The target is a DUF1573 domain-containing protein from Thermonema, possibly one domain of a longer chain, and the binder is a nanobody.

Target sequence: MYKKAFFLFFTLLAGVMFAQAQSEKVESALKFEKTEHNFGEIPQNVPAVHEFKFENKGKRPIQITDVKTSCGCTTPFYTKEPVAPKKSGVVKVSYNAAQMGAFTKTITVTTSEGATIYLTIRGTVVANKQ

Starting nanobody sequence, with residues numbered sequentially along the chain: QVQLVESGGGLVQAGGSLRLACIASGRTPAILVMAWFRQAPGKEREFVAAINDFFEKTYYGESVKGRFTISRDNAKNTVYLQMNRLKPEDTAVYFCAATGNPNANVRRPESYPFWGQGTQVTVSS

Folding the sequences together gives this model.
């Protein structure tokens, strides 16, 4: 009897810890004008570039600590310096357009707040005609 | 396609200054890197300076560092080369080059699919 009660108690504690971890999110005070960009139809092997602009709407300086892309086909660049309140910065991406067809690529931005921001580029690579 | 036209070359005395301009025209996706190369008679083409607008970086050849400044006016698709304290050794044809590849090795001529005709710079002693 007591061994079954111990296992039930342990599983309840594990469930509470898991649910608590799942609900914890750090919201960023970096506000992007838009988080998605559609290039539409773009020619193969012609790099396509977009700039995601943001403002620090917070009360403390915020630094982008990392930017990762979902493949090597996407080259990122971003404001390295801490961005003061009410100041702006950028996350730029260049898509090499080497693979034909429709694409959707995610850019993952990590901040000094411990927050994560997701940006998206999409479009369709078509034949490069004369 | 992309056309690059250089201007601002000429004859100048040693110690003087010149400002070269290169205007990019035509329908092009993005030109992210613009560069200057030079070639003196009987010599190989030498890297002078580049500006990578995507990574926001400028690059200089060792022989011109501190004397030359590259800049870009994106509103006019124009790159400039301010050349100060010119020496006779700076005498060459100066070529503008461009690429849309942000990962190009800026110092290599092979990185650039687009080239201007060149402009002569002559520095007298």
């Amino acid at each position: 009897m007591y061994k079954k009660a111990f296992f039930l108690f342990f599983t309840l504690l594990a469930g509470v810890m898991f649910a608590q971890a799942q609900s914890e999110k750090v919201e960023s005070a970096l506000k992007f004008e838009k988080t998605e960009h559609n290039f539409g139809e773009i020619p193969q092997n012609v790099p396509a570039v977009h700039e995601f602009k943001f403002e620090n709407k917070g009360k403390r300086p915020i630094q982008i600590t990392d930017v990762k892309t979902s493949c090597g086909c996407t080259t990122p660049f971003y404001t390295k310096e801490p961005v003061a309140p009410k100041k702006s910065g950028v996350v730029k991406v260049s898509y090499n357009a080497a693979q034909m067809g429709a694409f959707t690529k995610t850019i993952t931005v990590t901040t000094s707040e411990g927050a994560t921001i997701y940006l998206t580029i999409r479009g369709t690579v078509v034949a490069n005609k004369q | 396609q992309v056309q690059l036209v250089e201007s601002g070359g000429g004859l100048v005395q040693a110690g003087g200054s010149l400002r070269l301009a290169c205007i990019a025209s035509g329908r092009t996706p993005a030109i992210l890197v613009m560069a200057w190369f030079r070639q003196a008679p009987g010599k190989e083409r030498e890297f002078v300076a580049a500006i990578n607008d995507f990574f926001e970086k400028t690059y200089y050849g060792e022989s011109v560092k501190g004397r030359f400044t590259i800049s870009r006016d994106n509103a006019k698709n124009t790159v400039y080369l301010q050349m100060n304290r010119l020496k006779p050794e700076d005498t060459a044809v100066y070529f503008c080059a461009a690429t849309g590849n942000p990962n190009a090795n800026v110092r290599r001529p092979e990185s650039y699919p687009f080239w201007g005709q060149g402009t002569q710079v002559t520095v007298s002693s």

Every structure and every effect on binding described here is the output of a computer model, and none has been measured at the bench.

The first variant puts arginine in place of Leu32, in the first binding loop (CDR1). Judged against the starting design, this change is predicted to confer diminished binding to the target, so the start remains the best design so far. Leu32 rests its greasy side chain against the target's Val49. With Arg32, the model no longer settles on a placement it trusts, so there are no new contacts to read. A likely reason is charge: arginine is positive and wants water, while Val49 offers only a nonpolar surface.

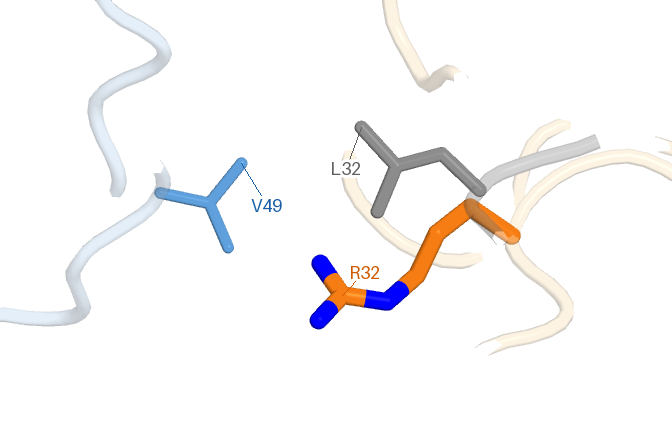
Close-up of arginine in place of Leu32, with the old side chain in gray, the new one in orange and the target's Val49 in blue. Each close-up shows one of several predicted models, with close polar atoms joined by dashes; the discussion ignores those that don't recur across predictions.

The next variant puts aspartate in place of Glu56, in the second loop (CDR2). Should the binder carry this change, its affinity for the target is predicted to fall, and the starting design is kept. Glu56 does two jobs: it lies against the target's Phe77 and forms a salt bridge with the target's Lys92. Aspartate keeps the negative charge but is one carbon shorter, which probably makes it harder to do both. The model gives no dependable pose to confirm this.

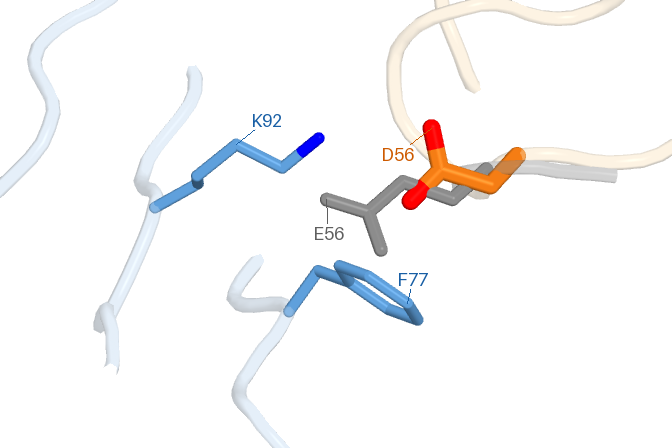
Close-up of aspartate in place of Glu56, with the target's Phe77 and Lys92.

Now tyrosine goes in place of Phe54, also in CDR2. The predicted effect on binding is unfavorable, and the starting design still leads. Phe54 is the most connected residue of the binder. Its ring sits among the target's Val49, Thr75, Pro76, Phe77, Lys92, Val93 and Ser94, and its backbone hydrogen-bonds to Lys92. Tyrosine is nearly the same shape with a hydroxyl added, and that extra polar group may be poorly accommodated in such a crowded site. The pose is too uncertain to show which contacts suffer.

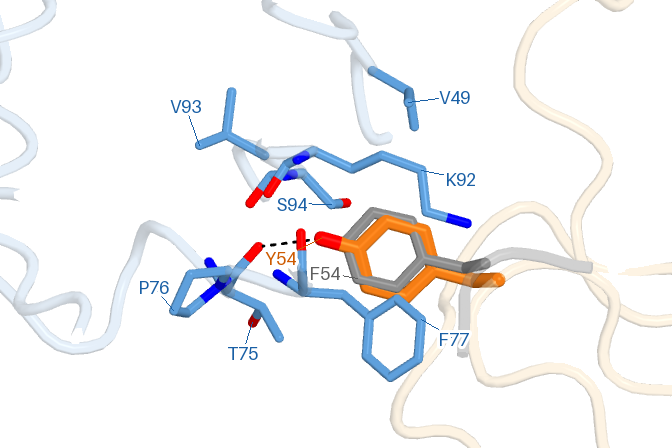
Close-up of tyrosine in place of Phe54, with the target's Val49, Thr75, Pro76, Phe77, Lys92, Val93 and Ser94.

Four changes come together in the next variant: threonine in place of Phe54, leucine in place of Phe55, arginine in place of Glu56, and aspartate in place of Pro102 in the third loop (CDR3). As a result of these changes, affinity toward the target is predicted to be lost, and the starting design is retained. Phe55 normally lies against the target's Thr75 and Phe77, while Pro102 makes only slight contact with Ser94. The set removes two aromatic rings and places a positive charge where Glu56 had paired with the target's positive Lys92. Any of these could hurt, but the changes arrive together and no reliable pose emerges, so the blame cannot be divided.

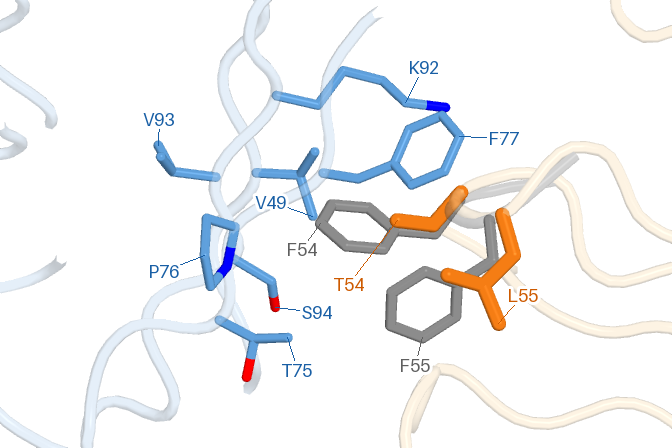
Close-up of threonine in place of Phe54 and leucine in place of Phe55, laid onto the earlier design's pose, with the target's Val49, Thr75, Pro76, Phe77, Lys92, Val93 and Ser94.

Position 54 changes alone once more, this time to tryptophan in place of Phe54. Binding after this change is predicted to be weaker, and the starting design stays in front. Tryptophan is aromatic and largely nonpolar, so it keeps much of phenylalanine's character, but it is considerably bulkier. The site around Phe54, lined by seven target residues, may simply lack room for it. That remains an inference, since the model is unsure where the new side chain goes.

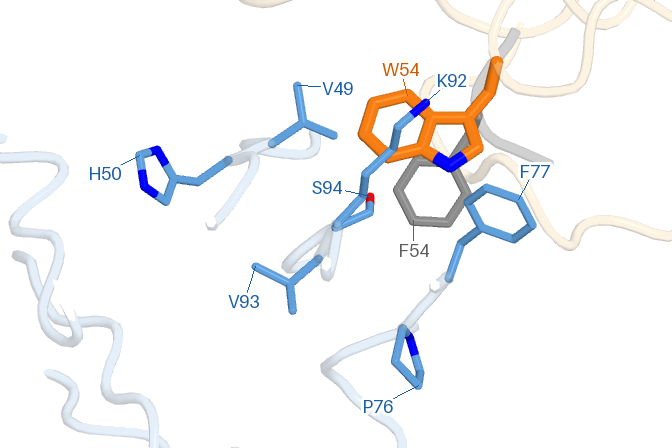
Close-up of tryptophan in place of Phe54, with the target's Val49, His50, Pro76, Phe77, Lys92, Val93 and Ser94.

Back in CDR1, the next variant has lysine in place of Pro29. Judged against the starting design, this change is predicted to confer improved binding to the target, and the variant becomes the best design so far. The direct contact does not explain it: Pro29 lies against the target's Val46, whereas Lys29 only grazes Val46 and Pro47. The gains appear next door. The binder's Arg27 now reaches the target's Pro43 and hydrogen-bonds to Asn128, and Leu32 adds contact with Pro47. Perhaps replacing a rigid proline lets the loop settle differently.

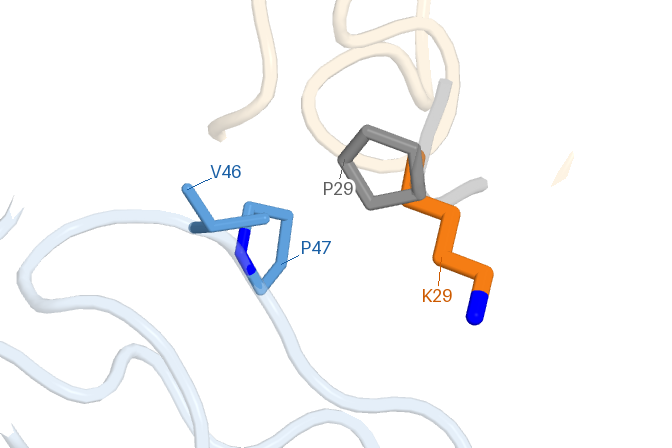
Close-up of lysine in place of Pro29, with the target's Val46 and Pro47.

With Lys29 carried forward, methionine is tried in place of Phe54. Should the binder carry this change, its affinity for the target is predicted to fall by a large margin, so the Lys29 design is kept. Methionine is nonpolar and reasonably large, but it is flexible and has no ring. The result suggests that greasiness alone does not replace phenylalanine among those seven target residues, although the lack of a confident pose leaves the details open.

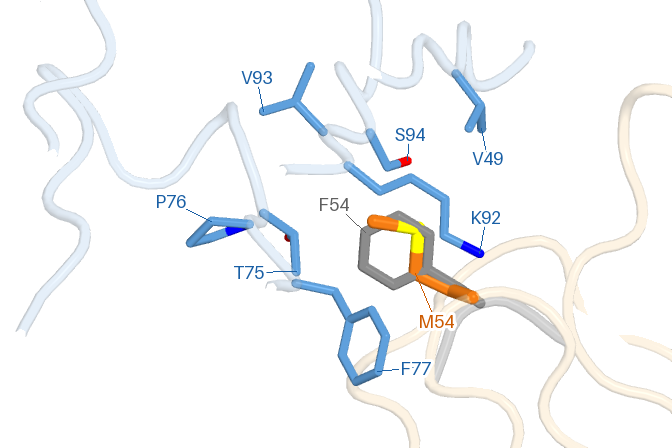
Close-up of methionine in place of Phe54, with the target's Val49, Thr75, Pro76, Phe77, Lys92, Val93 and Ser94.

Tyrosine in place of Phe54 now returns, this time alongside Lys29. The predicted effect on binding is strongly unfavorable, and the Lys29 design remains the best so far. The improved CDR1 does not make position 54 any more tolerant. As before, the added hydroxyl is the only chemical difference from phenylalanine and so the natural suspect, but the model offers no trustworthy contacts for Tyr54.

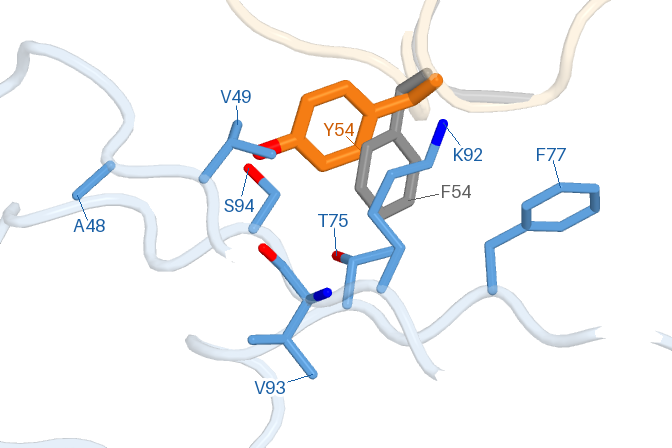
Close-up of tyrosine in place of Phe54, laid onto the earlier design's pose, with the target's Ala48, Val49, Thr75, Phe77, Lys92, Val93 and Ser94.

Attention moves to CDR3, with valine in place of Pro102. As a result of this change, affinity toward the target is predicted to be gained, and the variant becomes the best design so far, carrying both Lys29 and Val102. In the Lys29 design, Pro102 touches the target's Thr75. Val102 keeps that contact and adds one with Ser94. Valine is compact and nonpolar like proline, and the slightly broader contact plausibly accounts for the gain.

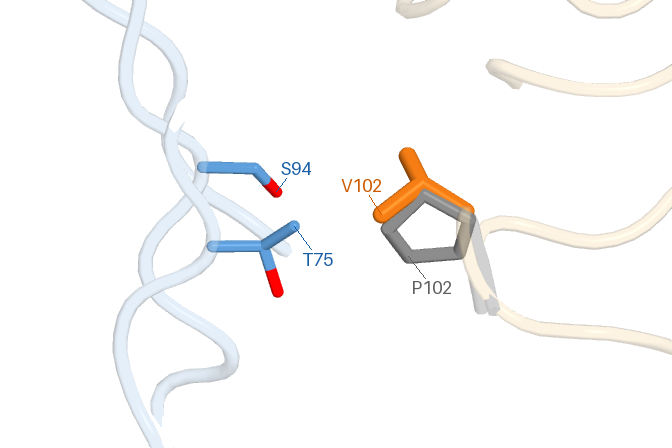
Close-up of valine in place of Pro102, with the target's Thr75 and Ser94.

Tryptophan in place of Phe54 is then tested again in this newer design. Binding after this change is predicted to be far weaker, and the design with Lys29 and Val102 is kept. Neither carried change makes the larger ring acceptable. Excess bulk is still the simplest explanation, and the uncertain pose still prevents a check against individual contacts.

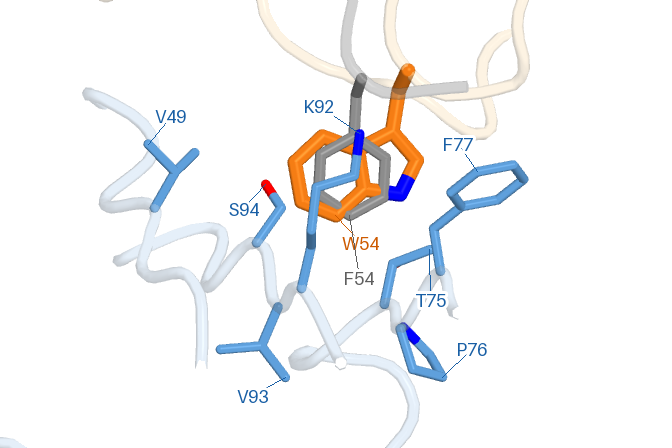
Close-up of tryptophan in place of Phe54, with the target's Val49, Thr75, Pro76, Phe77, Lys92, Val93 and Ser94.

The next variant combines four changes: glutamine in place of Arg27 and threonine in place of Met34 in CDR1, glutamate in place of Asp53 in CDR2, and glycine in place of Thr99 in CDR3. Judged against the best design so far, the set is predicted to confer improved binding to the target, and all four changes are carried forward. Arg27 hydrogen-bonds to the target's Asn128 and to the backbone of Lys129. Gln27 keeps the bond to Asn128, gives up the one to Lys129, and gains contact with Val46 and Gln130. Residue 53 only brushes Lys92 before and after, residues 34 and 99 have no steady target contact, and Val102 loses its touch on Ser94. Uncharged glutamine may suit this mixed surface, but the gain belongs to the set, not provably to Gln27.

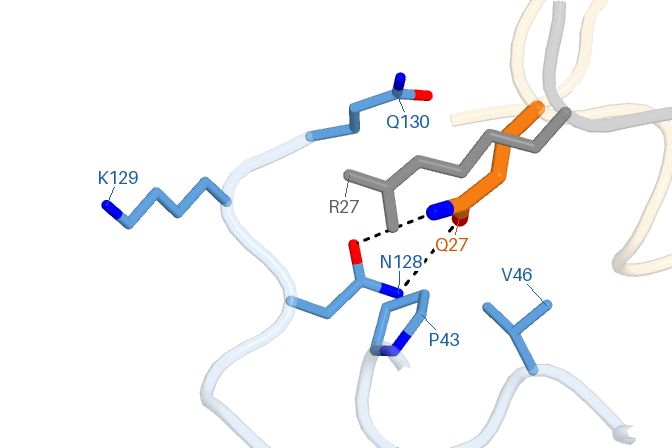
Close-up of glutamine in place of Arg27, with the target's Pro43, Val46, Asn128, Lys129 and Gln130.

In this updated design, glycine goes in place of Phe54. Should the binder carry this change, its affinity for the target is predicted to fall sharply, and the previous design is kept. Glycine has no side chain beyond a hydrogen, so everything the phenylalanine ring offers to its seven target neighbors is gone. Loss of that nonpolar surface is the likely cause, even though no firm pose is available.

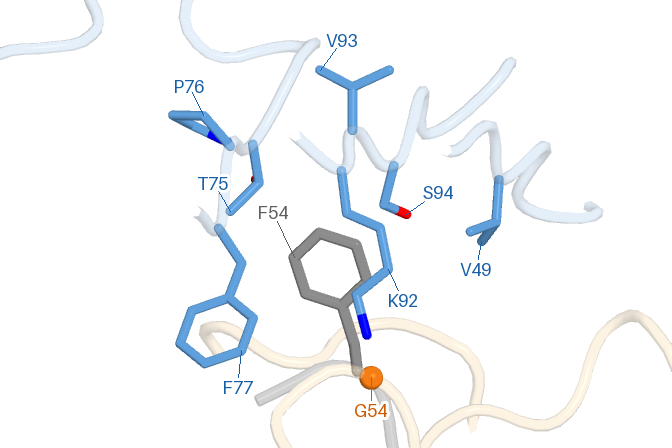
Close-up of glycine in place of Phe54, laid onto the earlier design's pose, with the target's Val49, Thr75, Pro76, Phe77, Lys92, Val93 and Ser94.

A CDR3 variant follows, with tyrosine in place of Asn103. The predicted effect on binding is strongly unfavorable, so Asn103 stays. Asn103 hydrogen-bonds to the target's Thr75. Tyr103 still lies against Thr75 but no longer makes that bond, and Gln27, over in CDR1, loses its bond to the target's Asn128. A small polar side chain appears to be worth more here than a large aromatic one.

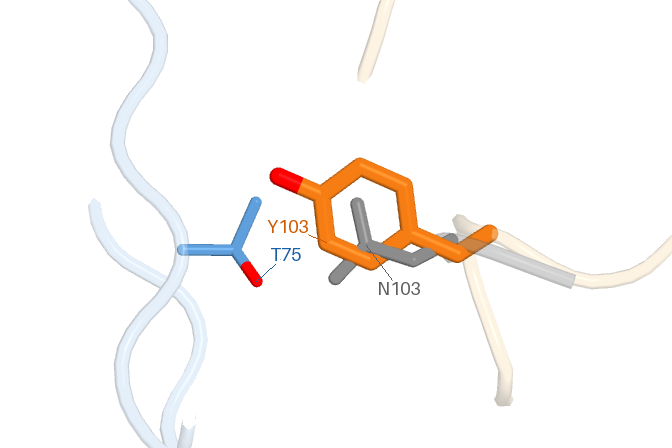
Close-up of tyrosine in place of Asn103, with the target's Thr75.

In CDR1 again, threonine goes in place of Ala30. As a result of this change, affinity toward the target is predicted to be lost by a wide margin, and Ala30 is retained. Both residues touch the target's Val46, so the direct contact hardly differs. The visible damage is to the binder's Gln27, which loses its contact with Val46 and its hydrogen bond to Asn128. Threonine is larger and more polar than alanine, and that may be enough to disturb its neighbor.

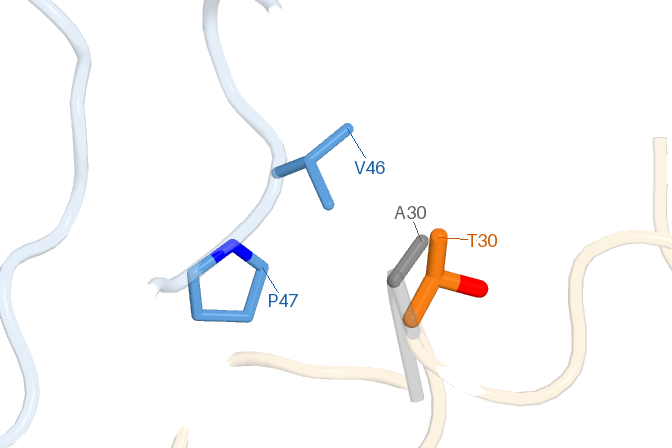
Close-up of threonine in place of Ala30, with the target's Val46 and Pro47.

The next variant makes four changes: arginine in place of Gln27, proline in place of Lys29, aspartate in place of Glu53, and glutamate in place of Phe55. The first three restore starting residues; the fourth is new. Binding after these changes is predicted to be far weaker, and the best design so far is unchanged. Arg27 barely meets the target's Asn128, and Pro29 only grazes Pro47. Glu55 keeps contact with Phe77 but loses Thr75, while Glu56 no longer touches Phe77. A negative charge replacing an aromatic ring is a plausible culprit, but the four effects cannot be separated.

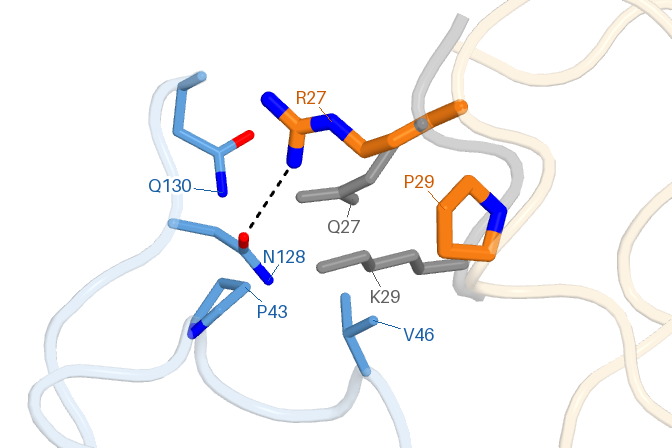
Close-up of arginine in place of Gln27 and proline in place of Lys29, with the target's Pro43, Val46, Asn128 and Gln130.

The overall best is therefore the design carrying Gln27, Lys29, Thr34, Glu53, Gly99 and Val102, which is predicted to bind far better than the start.

Final nanobody sequence: QVQLVESGGGLVQAGGSLRLACIASGQTKAILVTAWFRQAPGKEREFVAAINEFFEKTYYGESVKGRFTISRDNAKNTVYLQMNRLKPEDTAVYFCAAGGNVNANVRRPESYPFWGQGTQVTVSS

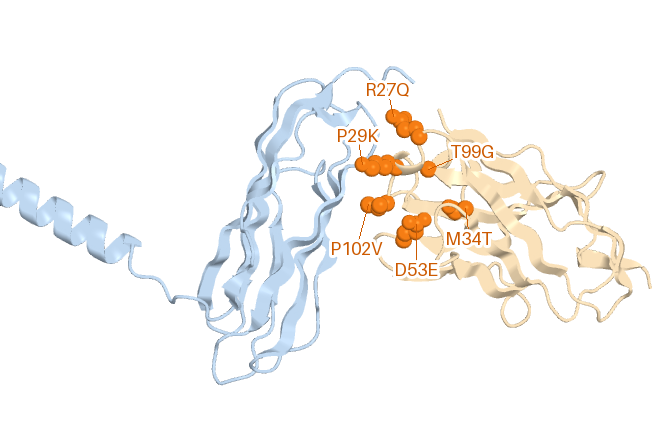
The whole final complex, with the target in pale blue, the binder in pale orange, and the side chains that differ from the start shown as orange spheres.

What does this target want from a binder? Above all, the predictions favor phenylalanine at position 54, set among the target's Val49, Thr75, Pro76, Phe77, Lys92, Val93 and Ser94. Tyrosine, tryptophan, methionine and glycine each fail there alone, so neither an aromatic ring nor a nonpolar chain is sufficient by itself. Beside it, Glu56 serves best as a negative partner for Lys92 that is also long enough to reach Phe77; the shorter aspartate is predicted to be worse. Phe55 covers Thr75 and Phe77, and keeping it looks prudent, though its replacements were only tried alongside other changes.

In CDR1, position 32 favors a nonpolar side chain against Pro47 and Val49, not a positive charge. Position 30 favors small alanine over threonine. Lysine at 29 is predicted to help, apparently through its neighbors. Glutamine at 27 fits well with Val46, Asn128 and Gln130, but its own share of the gain is unproven, as are those of Thr34, Glu53 and Gly99. In CDR3, compact, nonpolar valine at 102 is favored over proline, and Asn103 should keep its hydrogen bond to Thr75 rather than give way to a bulky ring.

The main things to avoid, then, are altering Phe54, shortening Glu56, and disturbing the small residues that support the contacts around them.